Changing a nanobody against a Rhodococcus HXXEE protein

Our target was the HXXEE domain-containing protein from Rhodococcus: MPAPSRVVAWGLFASWLVHDLEESATMPATSRVLASRLAESSSPVARALGERVVTTHRESAVAIALMGTLVATAAARGARTGGRDRFFQAVLAGLHGHVLTHLGASVALRGYSTGVVTAVTVVLPYSLWARRQLRTRGVLVEGNGPYAEGVAVLVPAVLGVHGAARLLRRR

We began with this nanobody, numbered sequentially like the target: QVQLVESGGGLVQPGGRLRLSCAASGFTFGIAIMQWYRQSPGTERELVAAIMLVAGITDYGDSVKGRFTISRDNAKTTVYLEMNSLKPEDTATYYCSAYALPYEYWGRGTQVTVSS

Modelled complex:
């Protein structure tokens, strides 16, 4: 049985890179719009979040570089294992599922959210195609497990890289 | 309206070569995943080659690696399959496919026959 293609594995990194470049370019302005709208919320939690969401171009660039190493590692493990690697499948599932966060953010903003264009036009088609390729080769881990693992990996990673980026900015 | 139009098929002797073209329209070409599949009678479709256009990453089925090359011309929104050292086993209908939202799109196919 042939291994999944190099496109399945390295398309993960390529899709992420294109998507995160959109985010990097648009996140400072978009985060200020989001912060403004959260500040007007009647929810104390939403107002507290609004105080924390503003990001700069430098912070975005540092975060994309740090996340890039994580995603490149997942892609490399996928390539070496023909897509069987659980970390690769978790990141793939997480990237696939996170398209919903961009759609949800666009609903909340009643407009553009950072990264929504490439989430829909690049990440979603790639991730559907890649998972189909893994399924036809019998190596796809079915069910919600990879999605749960993807959340468990990606959410802490995003929070950590942004935290690290803010600490580096102070220095 | 999405269109994928294959051309370049035909009859060729073993060891010969052909170049297939897939002219694409109706979607944003540069972000699609483009593929060549082939199918012989009585078999399932087999992935021959793929290219993720946004990154230029390519891959090939094991049976064609080293003999076939997928490439693109962004200005003409066209994908190519250069087939060298053709064998009788390569005889099939070759289909161009595009993975672009919201659908996977298919061409009508072009016949390649490798025979003495």
């Amino acid at each position: 049985m042939p291994a999944p293609s190099r496109v399945v594995a390295w398309g993960l990194f390529a899709s992420w890179l294109v998507h995160d470049l959109e985010e990097s370019a648009t996140m400072p302005a978009t985060s200020r719009v989001l912060a403004s709208r959260l500040a007007e919320s009647s929810s104390p939690v939403a107002r507290a979040l609004g105080e924390r969401v503003v990001t700069t171009h430098r912070e975005s660039a540092v975060a994309i570089a740090l996340m890039g190493t994580l995603v490149a590692t997942a892609a490399a493990r996928g390539a070496r294992t023909g897509g069987r690697d659980r970390f690769f499948q978790a990141v793939l599932a997480g990237l696939h599922g996170h398209v919903l966060t961009h759609l949800g953010a666009s609903v909340a903003l009643r407009g553009y959210s950072t990264g929504v264009v490439t989430a829909v036009t690049v990440v979603l088609p790639y991730s559907l195609w890649a998972r189909r390729q893994l399924r036809t080769r019998g190596v796809l881990v079915e069910g919600n497990g990879p999605y749960a693992e993807g959340v468990a990996v990606l959410v802490p990673a995003v929070l950590g890289v942004h935290g690290a980026a803010r600490l580096l900015r102070r220095r | 309206q999405v269109q994928l139009v294959e051309s370049g098929g035909g009859l060729v002797q073993p060891g010969g070569r052909l170049r297939l073209s897939c002219a694409a329209s109706g979607f944003t070409f540069g972000i699609a995943i483009m593929q060549w599949y082939r199918q012989s009678p009585g078999t399932e479709r087999e992935l021959v080659a793929a290219i993720m256009l946004v990154a230029g990453i390519t891959d090939y089925g094991d049976s064609v690696k080293g003999r076939f090359t997928i490439s693109r011309d962004n200005a003409k929104t066209t994908v190519y399959l250069e087939m060298n050292s053709l064998k009788p086993e390569d005889t099939a209908t070759y289909y161009c496919s595009a993975y672009a939202l919201p659908y996977e799109y298919w061409g009508r196919g072009t016949q390649v026959t490798v025979s003495s």

The structures and binding effects I describe came from prediction, so they are presumably reasonable guesses, but none was measured.

The first step was I33->W in the binder's CDR1, where isoleucine rested against the target's W129. The variant was predicted to bind far less avidly than the starting design, our incumbent. No reliable pose emerged, and I suspect the indole needed more room than W129 left it.

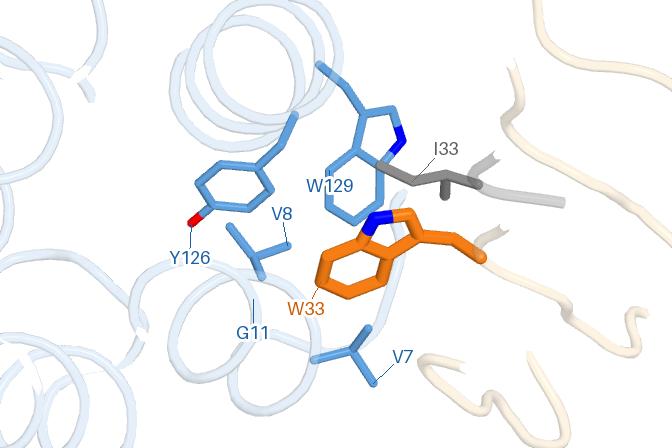
Binder change I33->W near target V7, Y126 and W129, with the old side chain gray, the new one orange and target residues blue. Each close-up shows one of several predicted models, with close polar atoms joined by dashes; the text follows the consensus of the predictions, so the two can differ.

Next came V54->W in CDR2, replacing a valine that touched the target's V18. This was expected to weaken the complex greatly. Its placement became uncertain, perhaps because so large a ring could not lie against that helix.

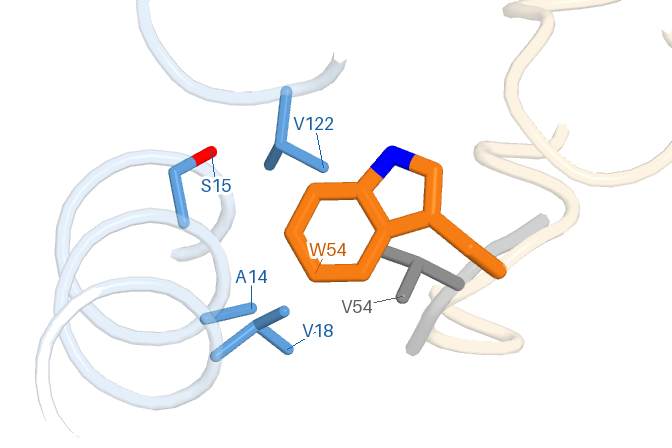
Binder change V54->W near target A14, S15, V18 and V122.

With Q35->Y, we replaced a CDR1 glutamine that both lay against the target's W129 and hydrogen-bonded to it. Judged against the incumbent, the predicted hold was much looser. There was no trustworthy structure to inspect, but a rigid tyrosine probably could not reproduce the slender amide's bonding geometry.

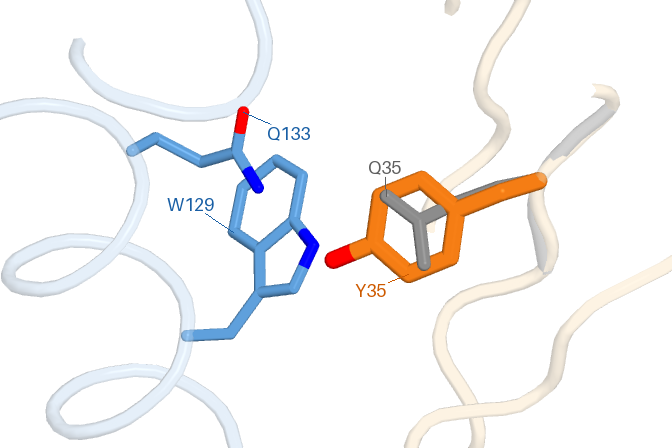
Binder change Q35->Y near target W129 and Q133, overlaid on the earlier pose.

We then moved to CDR3 for L101->M, where leucine touched the target's V120, L124 and P125. The computed consequence was preserved binding, and the incumbent stayed. Methionine kept L124 and P125 and traded V120 for L128, apparently an even exchange on a greasy surface.

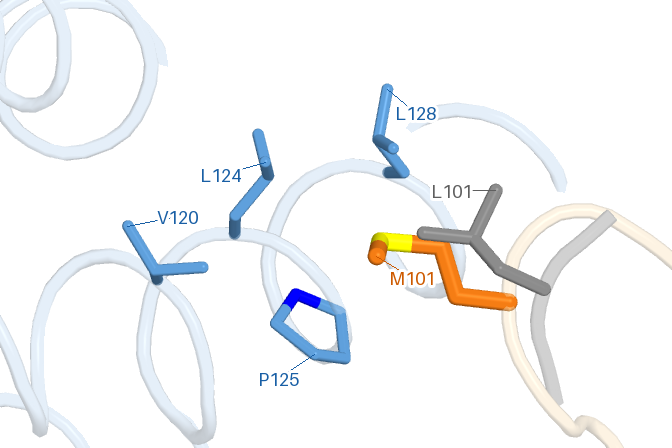
Binder change L101->M with target V120, L124, P125 and L128, the old binder overlaid on the new pose.

Back in CDR2, M52->F replaced a methionine lying against the target's G11, S15 and Y126. The variant was predicted to bind more avidly, and it became the incumbent. Phenylalanine touched the same residues, so the contacts alone did not explain the gain. A flat ring may have fitted better over the space left by a helical glycine.

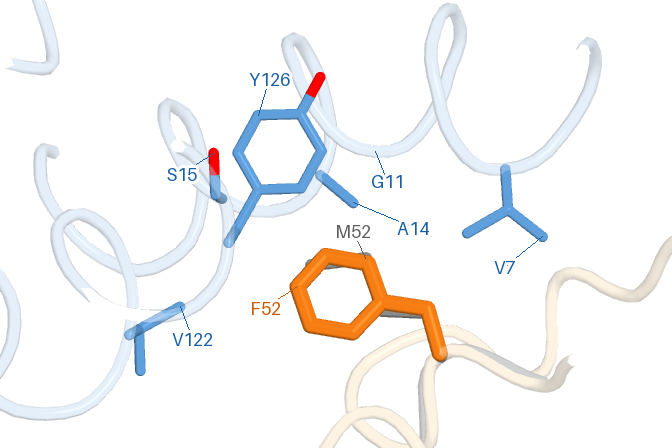
Binder change M52->F near target G11, A14, S15 and Y126.

The following step was I33->F, at a binder position now touching both Y126 and W129 of the target. It was expected to weaken the complex severely. As with tryptophan, no dependable pose appeared, suggesting that the space beside those target rings suited a compact aliphatic side chain.

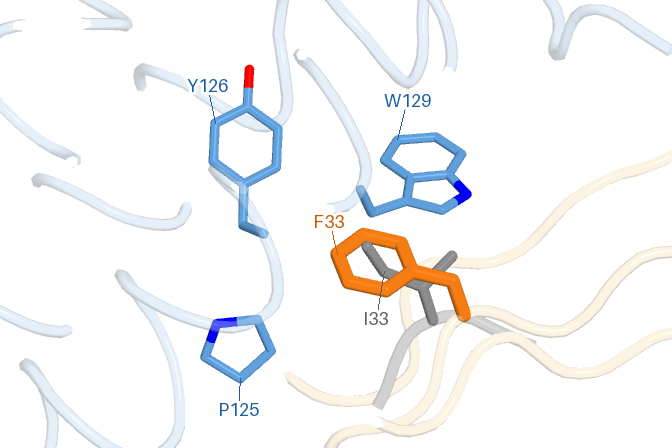
Binder change I33->F near target P125, Y126 and W129.

L101->G removed the CDR3 side chain that, in this incumbent, met the target's V120, T121 and P125. The modelled hold was looser. Glycine only grazed P125. Although the binder's A50 picked up target P4, its Q35 lost both the bond and the packing with W129, and its Y99 left P125. Removing the leucine seemed to unsettle the wider interface.

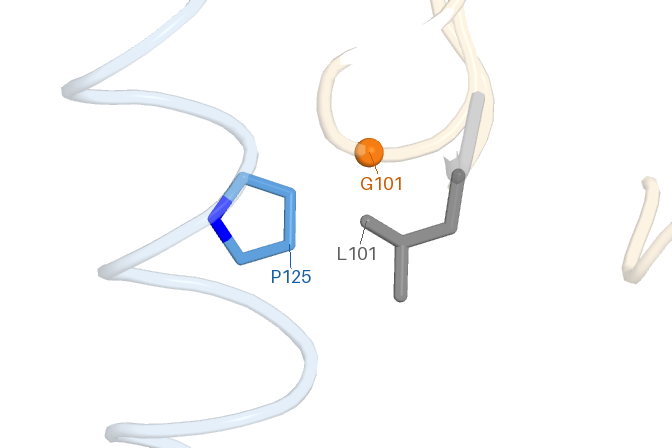
Binder change L101->G beside target P125, the old binder overlaid on the new pose.

Then came T58->D in CDR2, where threonine made a backbone hydrogen bond to the target's R6. The predicted consequence was essentially unchanged binding, so we kept threonine. Aspartate retained that bond and added a salt bridge to R6, while the binder's V54 lost target V18. The loss may have offset the gain, or the ion pair may have been worth little in competition with water.

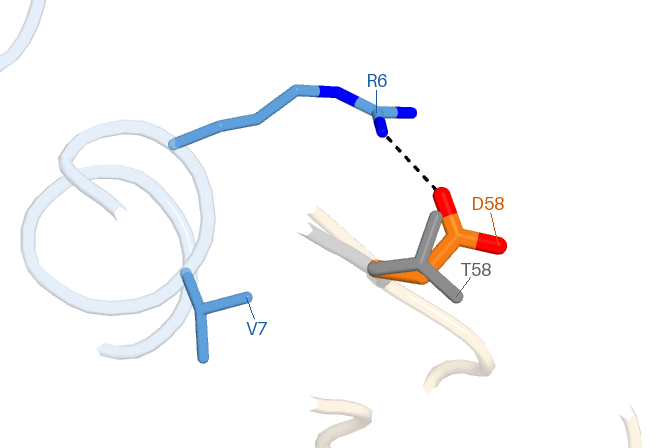
Binder change T58->D beside target R6 and V7.

The next step combined I57->Y in CDR2 with L101->F in CDR3. The isoleucine had touched target R6, V7 and W10, and the leucine V120, T121 and P125. This variant was predicted to bind far less avidly than the incumbent. It had no well-defined pose. Either ring might have crowded the interface, and we could not separate their effects.

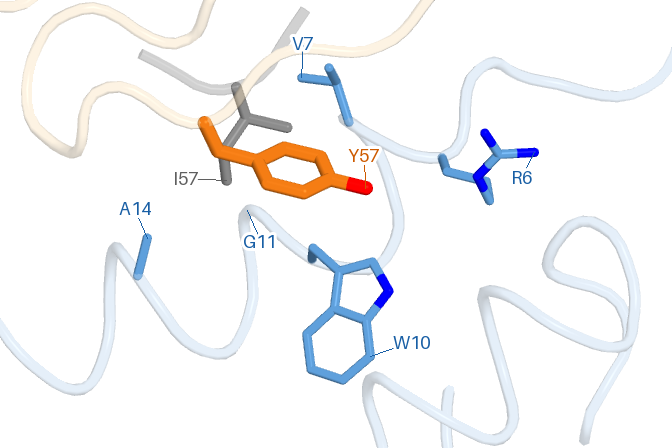
Binder change I57->Y near target R6, V7 and W10.

We also paired V54->I with Y99->E. The valine touched target V18, while the CDR3 tyrosine had been lying across P125, L128 and W129. Together, the changes were expected to weaken the complex sharply. The binder could not be placed with any certainty. Burying a charge against that hydrophobic patch seemed a plausible cause, but neither change was tried alone.

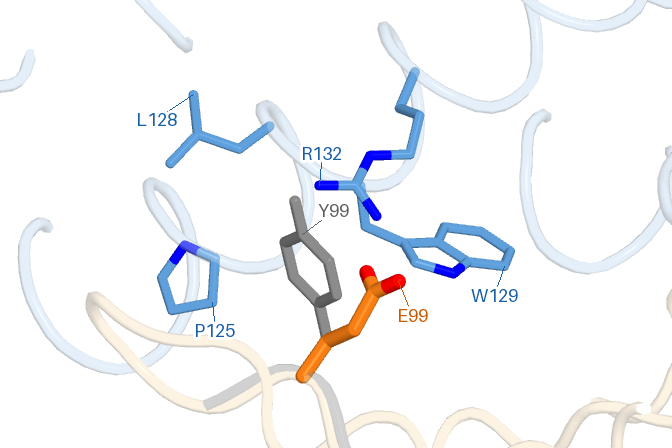
Binder change Y99->E near target P125, L128, W129 and R132, overlaid on the earlier pose.

Another step joined A50->P in CDR2 with L101->G. Alanine had only brushed the target's P4, V7 and W129, while leucine met V120, T121 and P125. The predicted hold was firmer, and both changes entered the incumbent. Proline settled against V7 and W129, and glycine just skimmed V120 and P125. Since glycine alone had fared worse on the same background, I would credit proline, alone or in cooperation with it. Its ring probably filled space that alanine left open.

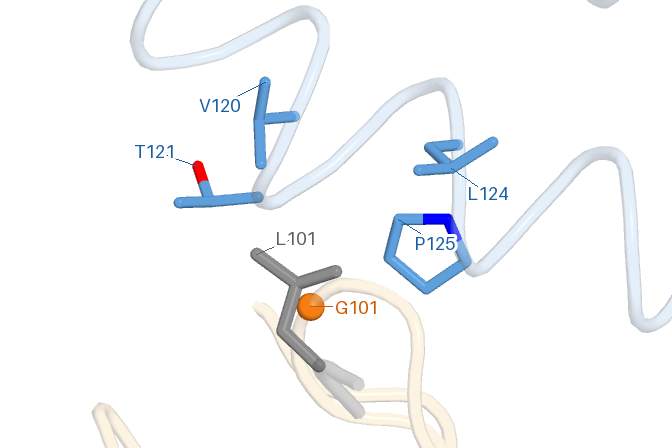
Binder change L101->G near target V120, T121, L124 and P125.

Next door in CDR3, P102->I replaced a proline that barely reached the target's L124 and L128. The computed consequence was preserved binding, and proline stayed. Isoleucine made fuller contact with both leucines, and the binder's Y99 gained packing against target R132. Those extra contacts did not account for the flat result, though losing proline's rigidity may have cost something.

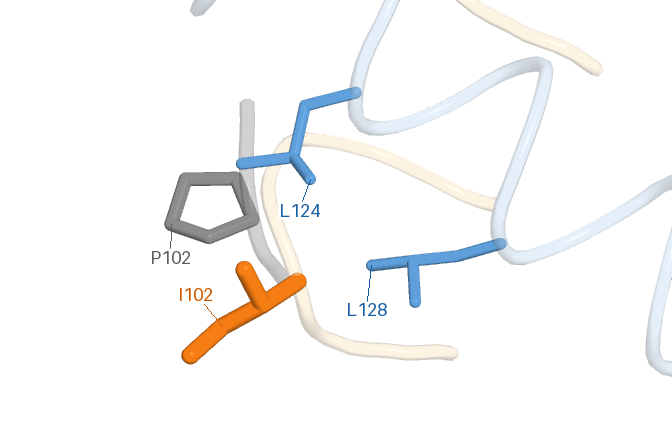
Binder change P102->I beside target L124 and L128.

Y99->F removed the hydroxyl from a binder tyrosine that now leaned on target W129 and hydrogen-bonded to R132. The variant was predicted to bind about as well as the incumbent, which we retained. Phenylalanine gave up the bond but covered P125, L128 and W129. I took this to mean that the ring mattered more than its hydroxyl.

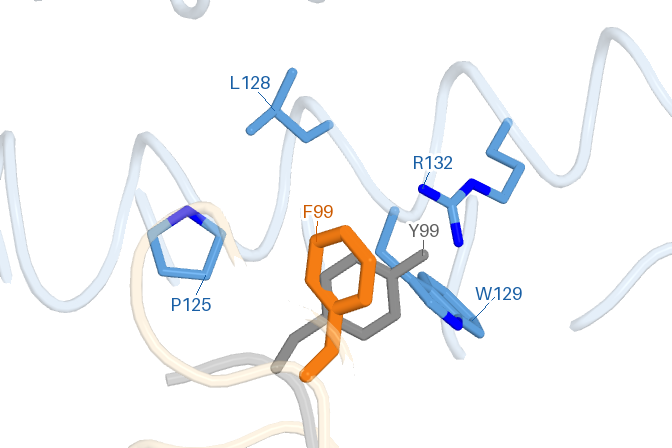
Binder change Y99->F with target P125, L128, W129 and R132.

We returned to CDR2 with F52->H, where phenylalanine covered the target's G11, A14, S15 and Y126. The change was expected to strengthen the complex, and we carried it forward. Histidine stayed on G11 and formed a hydrogen bond to S15, so it plausibly kept the benefit of a flat ring while satisfying the serine. CDR1 contacts shifted too. The binder's F29 gained target V117 and T121 and its A32 gained V122, while its I31 lost T121 and V122.

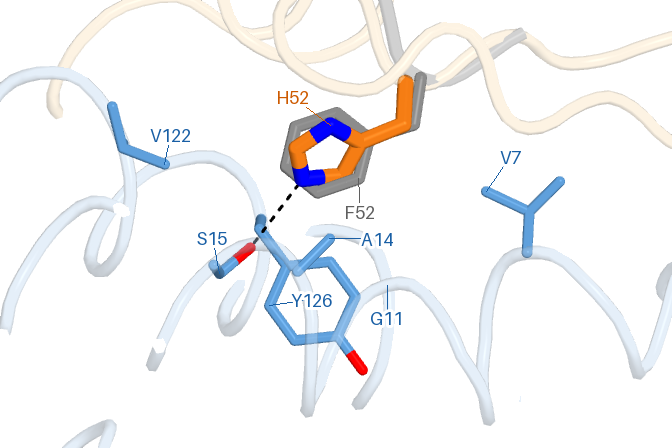
Binder change F52->H near target G11, A14, S15 and Y126.

E104->D shortened the CDR3 glutamate that formed a salt bridge with the target's R132. Against the incumbent, the predicted hold was far looser. No credible pose remained. The charge was the same, so the likely problem was reach, with aspartate one methylene too short.

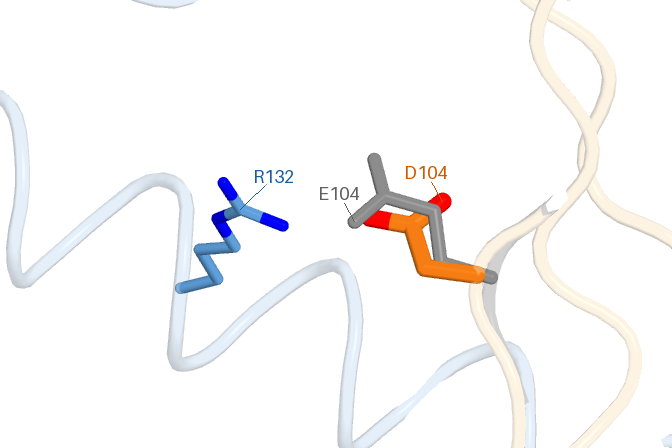
Binder change E104->D near target R132, overlaid on the earlier pose.

With P50->A, we restored alanine where the binder's proline lay against target P4, V7 and W129. The predicted consequence was greatly weakened binding. The complex no longer had a reliable arrangement, supporting the idea that proline's packing or rigidity was important, at least with glycine at binder position 101.

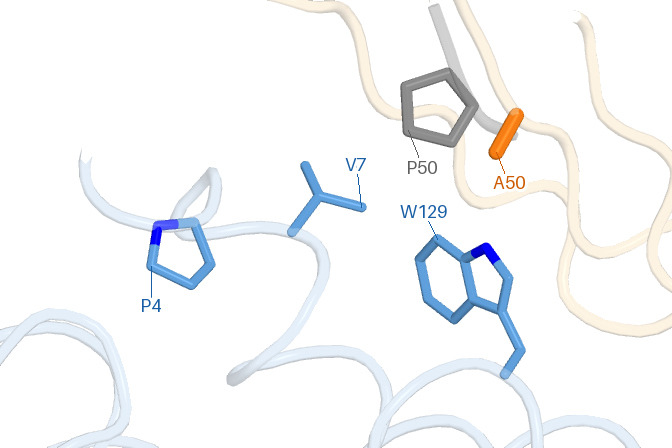
Binder change P50->A near target P4, V7 and W129.

The best design therefore carried A50->P, M52->H and L101->G. Its interface was modelled with confidence, and it was predicted to bind far better than the start: QVQLVESGGGLVQPGGRLRLSCAASGFTFGIAIMQWYRQSPGTERELVAPIHLVAGITDYGDSVKGRFTISRDNAKTTVYLEMNSLKPEDTATYYCSAYAGPYEYWGRGTQVTVSS

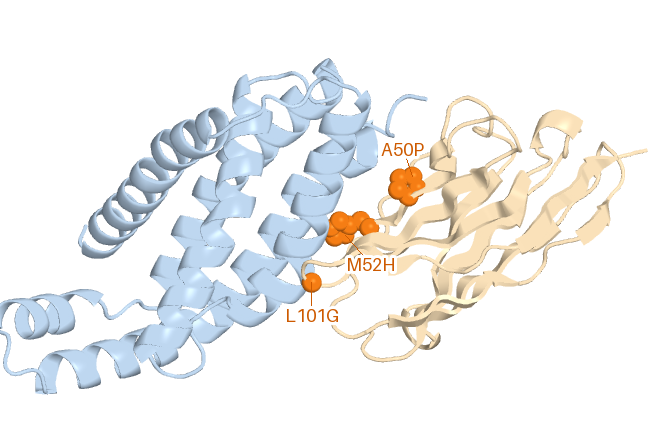
The final complex, with the target pale blue, the binder pale orange and side chains that differ from the start as orange spheres.

So what did this target want? The predictions favored a close fit around its W129, supplied by the binder's compact I33, hydrogen-bonding Q35, proline at 50 and a ring at 99, either tyrosine or phenylalanine. At binder position 52 they favored a flat ring over target G11, best of all a histidine bonding to S15. At 104 they favored glutamate, long enough to reach target R132. Around that core, binder V54 and I57 offered aliphatic surfaces to target V18, V7 and W10, while T58 and D59 hydrogen-bonded to R6.

The predictions argued against aromatics at binder positions 33 and 35, tryptophan at 54, a shorter acid at 104, and glycine at 101 without proline at 50. They gave no clear reward for an added salt bridge at 58 or extra packing at 102.